The target was a type II toxin-antitoxin system death-on-curing family toxin from bacteria.

Target sequence: MRVSREWRYLEIGDFLLIAEAVTGIPAEVLGESDRVVSQADSALHVPQSGFAGTEVYPGFEDKAAILCARLIQNHPLPDGNKRTAFLCMIEFIERNGFRLRSRPGDSPSSIADVLVGLAAHTMSEQDFIVWVTGRIRED

Starting design, an antibody Fv numbered sequentially along each chain: VH: EVQLLESGGGLVQPGGSLRLSCAASGFSLKYQDVNWVRQAPGKGLEWVSSIEKLGLFPYYADSVKGRFTISRDNSKNTLYLQMNSLRAEDTAVYYCAGELGNKRNAVWGQGTTVTVSS VL: DIQMTQSPSSLSASVGDRVTITCRSSQRIKDKLNWYQQKPGKAPKLLIFVTNKLQSGVPSRFRGSGSETDFTLTISGLQPEDSATYYCQQNNSDQPTFGGGTKVEIK

Computed backbone of the complex, before any changes:
């Protein structure tokens, strides 16, 4: 009998280290802000959301995408939220044995446009799930 | 303390191959722009190859395109440069350099020497 | 490919002098320019980033200025330990190219 796979989720400590890498603000300093910690921690738990024993986001690709989208929407940092959110998604994908791969036509600017679209609500969460799903590969 | 350490240099014949390593300690390469820069004897600095902070897009100088491959192993916190079809003009000290605190090339290794000679 | 032209290629000056090194790019690069110092047998060291911001531990006698295509590094009050080769580098493209270098010698 195959044991259910448990995903290795990001925790607030992971977020703070990635945010430090992006912003240059020490993780300890970021962690002293109740707003930063509360807004980030809320988004970090969304991939595990469930109701009556049923997960809202049961697919791995769904979890990765929603992590990124909700970090952008919660806007925990004064700056660097989009880049931090995307790197958190990449960390989640990689620690779980997968890799994000670019597709033909991708560029740093096209990825930035997708993330701007998430922040501006011109890219839906469902459209972003599709975008991510097309780019996740086994490592 | 924050360090980069290159290794894998040596003497190799023209047409040969060599793999350089750059091990990071005290910080993670995973979220940083990281790159190889070389310096031929008595010459200036030449950018060789980069992998950008998302880890999705490798870039190469025209002089090495098709011969060199940059990669990063996040589990070992190590950057690699696979050098194939080596030429005499590839003879240089090879540095790895990395972003830290949003500052490009804030951290440098001490370099590893590659000599391409018959 | 953005070409970086650095001048002079070398200079000789006395302790206490003001020296100026220029760096010109073939294309507009906004303020995306770094300066590095390299002493013989040593790895380069970041000196200035984003045109005019000093890296931690860099003495205030170093100053960067310029924008778009024309940039300068100024050393006010040259010291013996400033004997080195200085390089500019553009960071506006995915091919971050270096200038040819300026060797600064003390008389």
């Amino acid at each position: 009998m195959r044991v259910s796979r448990e995903w290795r989720y990001l925790e607030i400590g992971d977020f703070l280290l990635i945010a430090e890498a992006v912003t240059g603000i020490p993780a300890e300093v970021l962690g002293e802000s109740d707003r930063v910690v509360s807004q980030a921690d809320s988004a970090l738990h969304v991939p595990q959301s469930g109701f009556a024993g049923t997960e809202v986001y049961p697919g791995f690709e769904d979890k990765a995408a929603i992590l990124c989208a909700r970090l952008i929407q919660n806007h925990p940092l004064p700056d660097g939220n989009k880049r931090t959110a995307f790197l958190c998604m990449i960390e989640f994908i990689e620690r779980n044995g997968f890799r994000l791969r670019s597709r033909p036509g991708d560029s740093p600017s096209s990825i930035a446009d997708v993330l701007v679209g998430l922040a501006a609500h011109t890219m839906s969460e469902q459209d972003f799930i599709v975008w991510v799903t097309g780019r996740i590969r086994e490592d | 303390e924050v360090q980069l350490l290159e290794s894998g240099g040596g003497l190799v014949q023209p047409g040969g191959s060599l793999r350089l390593s750059c091990a990071a300690s005290g910080f993670s390469l995973k979220y940083q722009d990281v790159n190889w820069v070389r310096q031929a004897p008595g010459k200036g600095l030449e950018w060789v190859s980069s992998i950008e902070k998302l880890g999705l897009f490798p870039y190469y100088a025209d002089s090495v395109k098709g011969r060199f491959t940059i990669s990063r192993d996040n589990s070992k916190n190590t950057l690699y440069l696979q050098m194939n079809s080596l030429r005499a003009e590839d003879t240089a000290v090879y540095y790895c350099a990395g972003e830290l605190g949003n500052k490009r090339n804030a951290v440098w290794g001490q370099g590893t020497t590659v000599t391409v000679s018959s | 490919d953005i070409q970086m032209t650095q001048s002079p290629s070398s200079l000789s000056a006395s302790v206490g002098d003001r020296v100026t090194i220029t760096c010109r790019s073939s294309q507009r690069i906004k303020d995306k320019l770094n300066w590095y110092q390299q002493k013989p047998g040593k790895a380069p060291k970041l000196l200035i980033f984003v045109t005019n911001k000093l890296q931690s531990g860099v003495p205030s006698r170093f100053r960067g200025s310029g924008s778009e295509t024309d940039f300068t590094l100024t050393i006010s009050g040259l010291q013996p330990e400033d004997s080195a080769t200085y390089y500019c580098q553009q960071n506006n493209s995915d091919q971050p190219t270096f200038g040819g270098g300026t060797k600064v010698e003390i008389k």

All structures and binding outcomes described here were computed from predicted interfaces; none has been measured.

### Trial 1: heavy K30N/F57L

This trial joined two heavy-chain replacements, K30N in CDR-H1 and F57L in CDR-H2. Together they were predicted to compromise binding, and the starting design remained the parent sequence. In that parent, heavy K30 formed salt bridges with target E91 and E94, while heavy F57 packed against target S102, D106, S107, P108 and I111. The variant's pose was too uncertain to show what replaced these contacts. Losing the positive charge, the aromatic ring or both may have been costly; the pair cannot be separated.

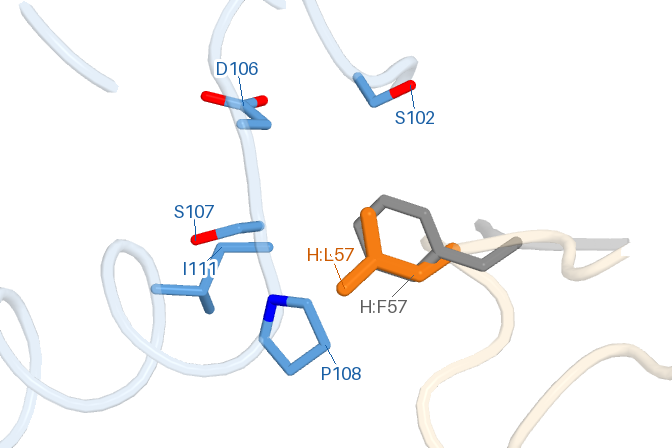
Heavy F57L, with the old side chain in gray, the new one in orange and target residues S102, D106, S107, P108 and I111 in blue. These views use one predicted model apiece and draw its polar contacts as dashes; some don't hold up in repeat predictions, and the text doesn't count them.

### Trial 2: heavy L56F

The heavy L56F variant, a single CDR-H2 replacement, was predicted to be a weaker binder of the target than the parent sequence, which was kept. Heavy L56 had packed on target F86 and L100, both nonpolar. Phenylalanine is nonpolar too, so polarity does not account for the loss. The larger ring may have been harder to accommodate, but the new pose could not be modelled reliably enough to test this.

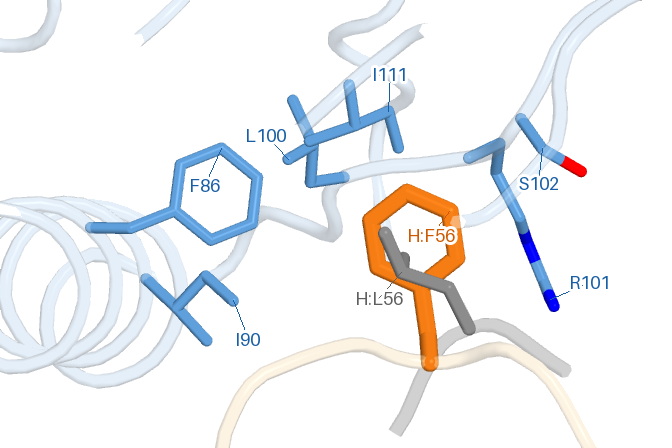
Heavy L56F beside target residues F86, I90, L100, R101, S102 and I111.

### Trial 3: heavy Q32L/F57E

With heavy Q32L in CDR-H1 and F57E in CDR-H2 introduced together, binding was expected to decrease greatly relative to the parent sequence, which was again retained. Heavy Q32 had made only marginal contact with target A21, whereas heavy F57 packed on the surface formed by S102, D106, S107, P108 and I111. No dependable contacts could be assigned to the variant. A plausible inference is that glutamate placed a negative charge near target D106 and gave up nonpolar packing, although the share due to Q32L remained unknown.

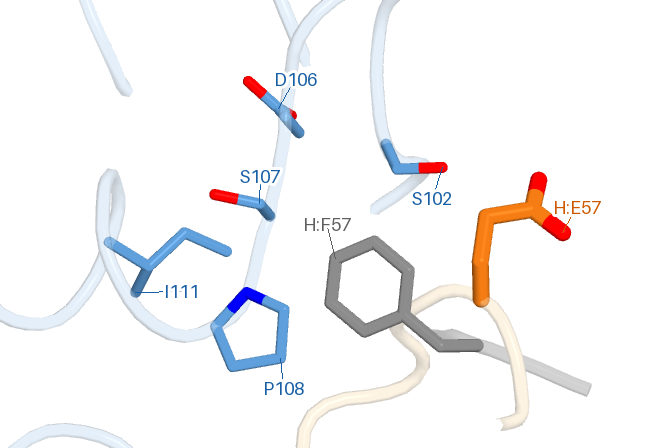
Heavy F57E beside target residues S102, D106, S107, P108 and I111.

### Trial 4: heavy K30Y/E99M

Heavy K30Y in CDR-H1 and E99M in CDR-H3 were predicted, as a pair, to compromise binding severely, and neither was carried forward. Heavy K30 supplied the salt bridges to target E91 and E94; heavy E99 had no steady contact with the target. Tyrosine is uncharged at neutral pH and could not have restored those salt bridges, which may explain part of the loss. The replacement at position 99 was not tested separately, and the modelled pose was too unsure to interpret.

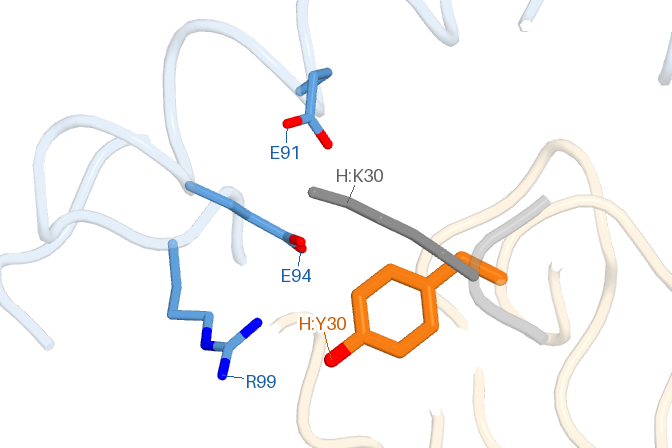
Heavy K30Y beside target residues E91, E94 and R99.

### Trial 5: heavy F57Y

The heavy F57Y variant was predicted to be a weaker binder than the parent sequence, which stayed in place. This single CDR-H2 replacement kept the aromatic ring and added a hydroxyl group. The original phenylalanine had packed on target S102, D106, S107, P108 and I111; the tyrosine's contacts could not be assigned with confidence. The added polarity or size may have been poorly tolerated at this largely packed position.

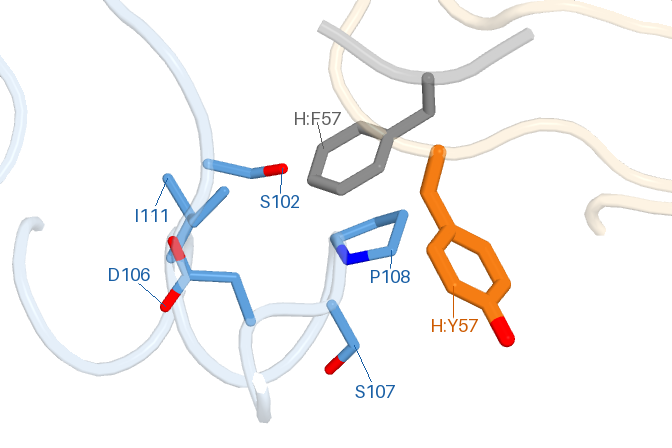
Heavy F57Y beside target residues S102, D106, S107, P108 and I111.

### Trial 6: heavy G55L/L100Y

Once heavy G55L in CDR-H2 and L100Y in CDR-H3 were combined, binding was expected to increase relative to the parent sequence, and both replacements were carried forward. Heavy G55 had lacked a steady target contact; L55 packed on target L100, S102 and I111. Position 100 had no steady contact before or after. Elsewhere, heavy N102 exchanged its hydrogen bond to the V22 backbone for one to target R83, while heavy N74 lost its hydrogen bond to E94 and heavy L56 its packing on L100. The new nonpolar contacts at position 55 offer a likely reason for the gain, but the pair was not separated.

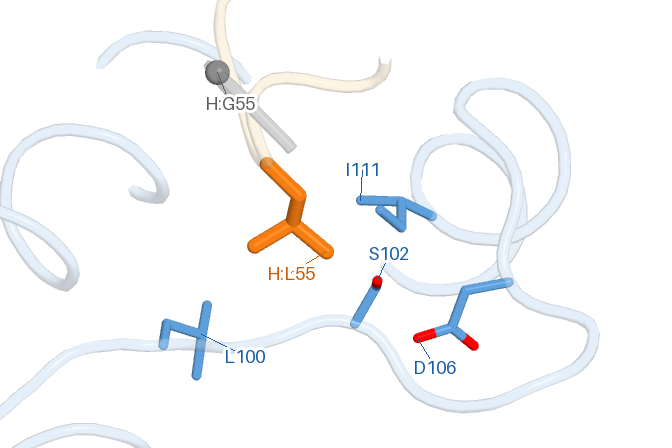
Heavy G55L, with the old binder laid onto the new pose, beside target residues L100, S102, D106 and I111.

### Trial 7: heavy L54Y/N102R

Heavy L54Y in CDR-H2 and N102R in CDR-H3 were together predicted to compromise binding, so the parent from trial 6 was retained. Tyrosine at position 54 kept the packing on target F86 and L87 and added R83. Arginine at position 102 gained a salt bridge with target D79 and packing on V22, D79 and G80, but lost the hydrogen bond to R83. It also brought a second positive charge close to R83, a possible penalty that the new salt bridge did not offset.

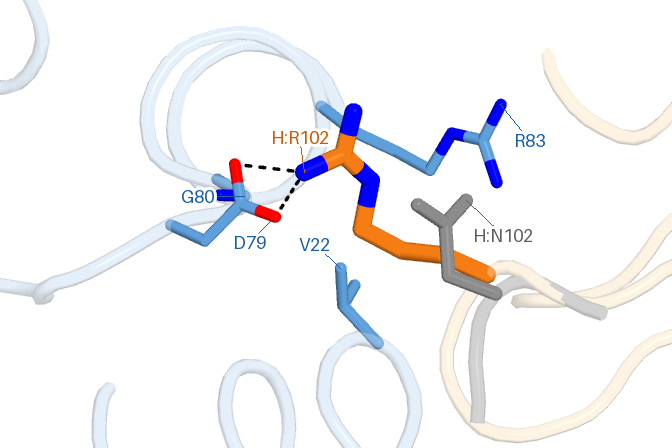
Heavy N102R beside target residues V22, D79, G80 and R83.

### Trial 8: heavy N102W

The heavy N102W variant was predicted to be a weaker binder than the parent sequence, which was kept. This CDR-H3 replacement lost both the hydrogen bond to target R83 and the backbone-to-backbone hydrogen bond with V22. Tryptophan instead packed on V22, T23, G80 and R83, and its side chain hydrogen-bonded to the V22 backbone. More packing therefore did not bring better predicted binding; the bulk may have disturbed a site suited to a small polar residue.

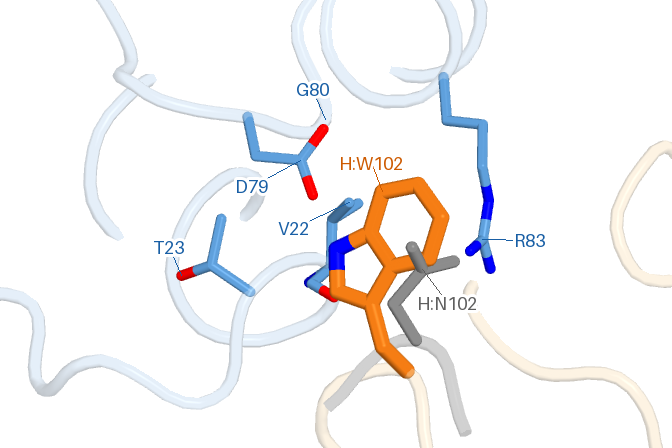
Heavy N102W beside target residues V22, T23, D79, G80 and R83.

### Trial 9: heavy Y59F

With heavy Y59F in place at the end of CDR-H2, binding was expected to increase relative to the parent sequence, and the replacement was carried forward. Both tyrosine and phenylalanine packed on target P108, so the listed contact did not change. Removing a hydroxyl group that had no evident polar partner on the target may have favored burial of the ring beside this nonpolar residue.

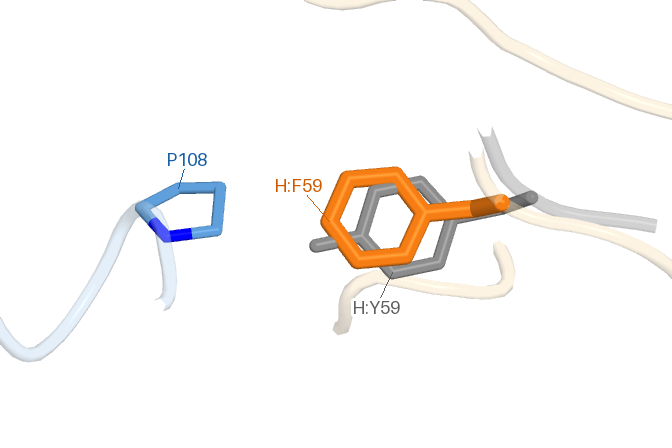
Heavy Y59F beside target residue P108.

### Trial 10: heavy P58T

Heavy P58T, also in CDR-H2, was predicted to improve binding, and threonine was carried forward. Neither the proline nor the threonine had a steady contact with the target. The contacts therefore do not explain the gain. An indirect effect on the loop is possible, but nothing modelled here established one.

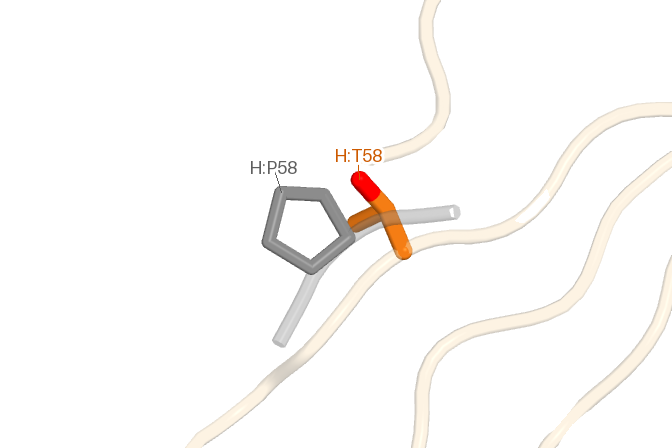
Heavy P58T, with no target residue close enough to be drawn.

### Trial 11: heavy L54A

The heavy L54A variant was predicted to be an equivalent binder of the target, and the parent sequence, with L54, was kept. The smaller alanine still packed on target F86 but lost contact with L87. Neighboring heavy K53 packed on L87 instead and no longer sat close to the like-charged R83. These shifts may have compensated for the shortened side chain.

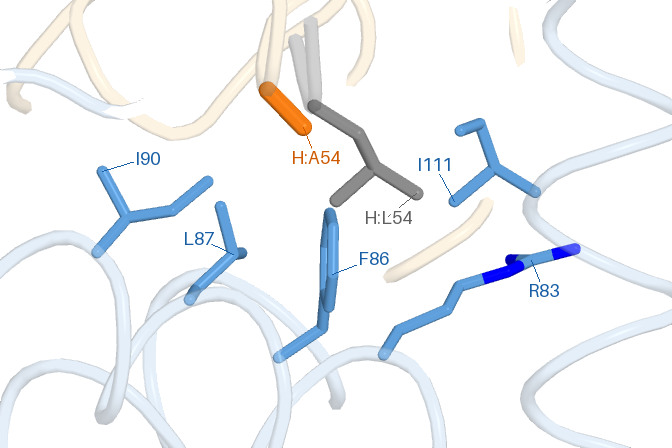
Heavy L54A beside target residues R83, F86, L87, I90 and I111.

### Trial 12: heavy K53S

With heavy K53S in CDR-H2, binding was expected to decrease relative to the parent sequence, which was retained. Heavy K53 had packed on target R83 despite their like charges. Serine removed that charge conflict and hydrogen-bonded to R83, and the backbone of heavy Y31 gained a hydrogen bond to the same residue. These gains did not predict the outcome; loss of the longer side chain's packing may have mattered more.

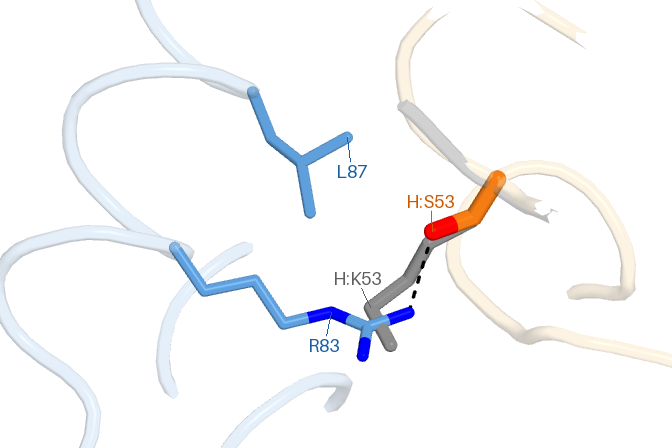
Heavy K53S beside target residues R83 and L87.

### Trial 13: heavy L54A/G101N

Heavy L54A in CDR-H2 and G101N in CDR-H3 were together predicted to compromise binding severely, and the parent sequence remained unchanged. Alanine at position 54 again kept F86 and lost L87. Heavy N101 packed on target G24, while heavy F57 kept only part of its role and gained a contact with I111. However, heavy Q32 lost its hydrogen bond to the A21 backbone, and heavy N102 its backbone-to-backbone bond with V22. Since L54A alone had been neutral in this parent, suspicion falls on G101N or on the combination; a side chain at the glycine position may have disturbed the close approach.

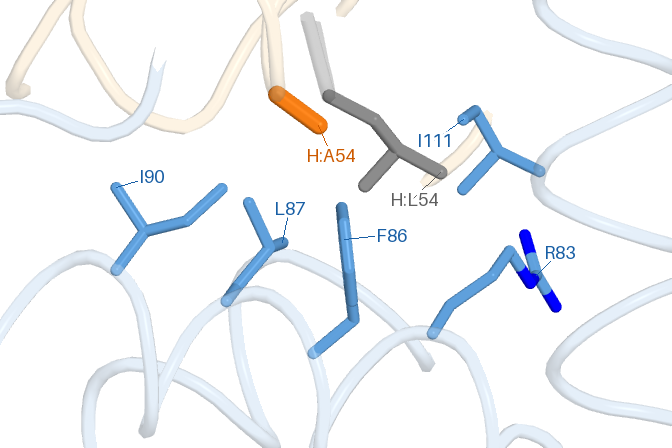
Heavy L54A beside target residues R83, F86, L87, I90 and I111.

### Trial 14: heavy L54F/L55E

The heavy L54F/L55E variant, with both replacements in CDR-H2, was predicted to be a stronger binder than the parent sequence, and both were carried forward. Phenylalanine at position 54 kept the packing on target F86 and L87 and added I90. Glutamate at position 55 gave up leucine's packing on F86, L100, S102 and I111 but formed a salt bridge with target R99. Heavy L56 gained packing on F86, L100 and R101. Wider nonpolar contact and the paired charges may both have helped, but neither replacement was isolated.

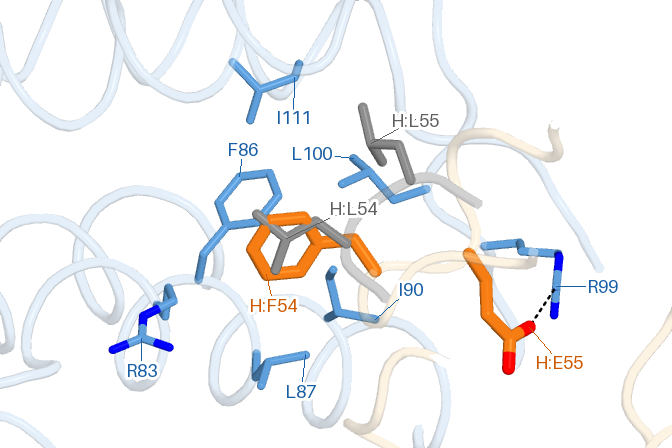
Heavy L54F and L55E beside target residues R83, F86, L87, I90, R99, L100 and I111.

### The final design

The trial 14 variant was the overall best and was predicted to bind far better than the starting design. It carried heavy L54F, G55E, P58T, Y59F and L100Y.

Final design: VH: EVQLLESGGGLVQPGGSLRLSCAASGFSLKYQDVNWVRQAPGKGLEWVSSIEKFELFTFYADSVKGRFTISRDNSKNTLYLQMNSLRAEDTAVYYCAGEYGNKRNAVWGQGTTVTVSS VL: DIQMTQSPSSLSASVGDRVTITCRSSQRIKDKLNWYQQKPGKAPKLLIFVTNKLQSGVPSRFRGSGSETDFTLTISGLQPEDSATYYCQQNNSDQPTFGGGTKVEIK

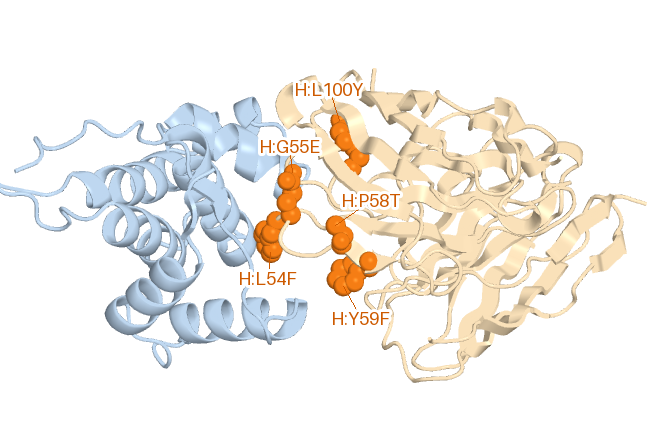
The whole final complex, with the target in pale blue, the binder in pale orange and the side chains that differ from the start as orange spheres.

### What this target wants from a binder

The predictions favored an interface carried mainly by the heavy chain, especially CDR-H2. At its center, position 57 favored phenylalanine against target S102, D106, S107, P108 and I111: tyrosine alone was worse, and leucine and glutamate each lost in paired trials. Position 56 favored leucine over phenylalanine. Position 54 was more tolerant, since alanine was neutral, but phenylalanine reached F86, L87 and I90 in the best design. Position 55 faced R99, where glutamate supplied a matching charge, though its benefit was not isolated. Phenylalanine was favored at position 59 beside P108, and threonine at position 58 for reasons the contacts do not show.

In CDR-H1, lysine at position 30 suited the acidic pair E91 and E94; both of its replacements lost, though always with a companion. Lysine at position 53 was favored over serine despite its proximity to R83. In CDR-H3, asparagine at position 102 was favored over tryptophan, and arginine also lost in a pair, while glycine at position 101 was probably best left without a side chain. The predictions thus advised against polar or charged groups at position 57, extra bulk at positions 56 and 102, and judging a replacement by its number of new contacts alone.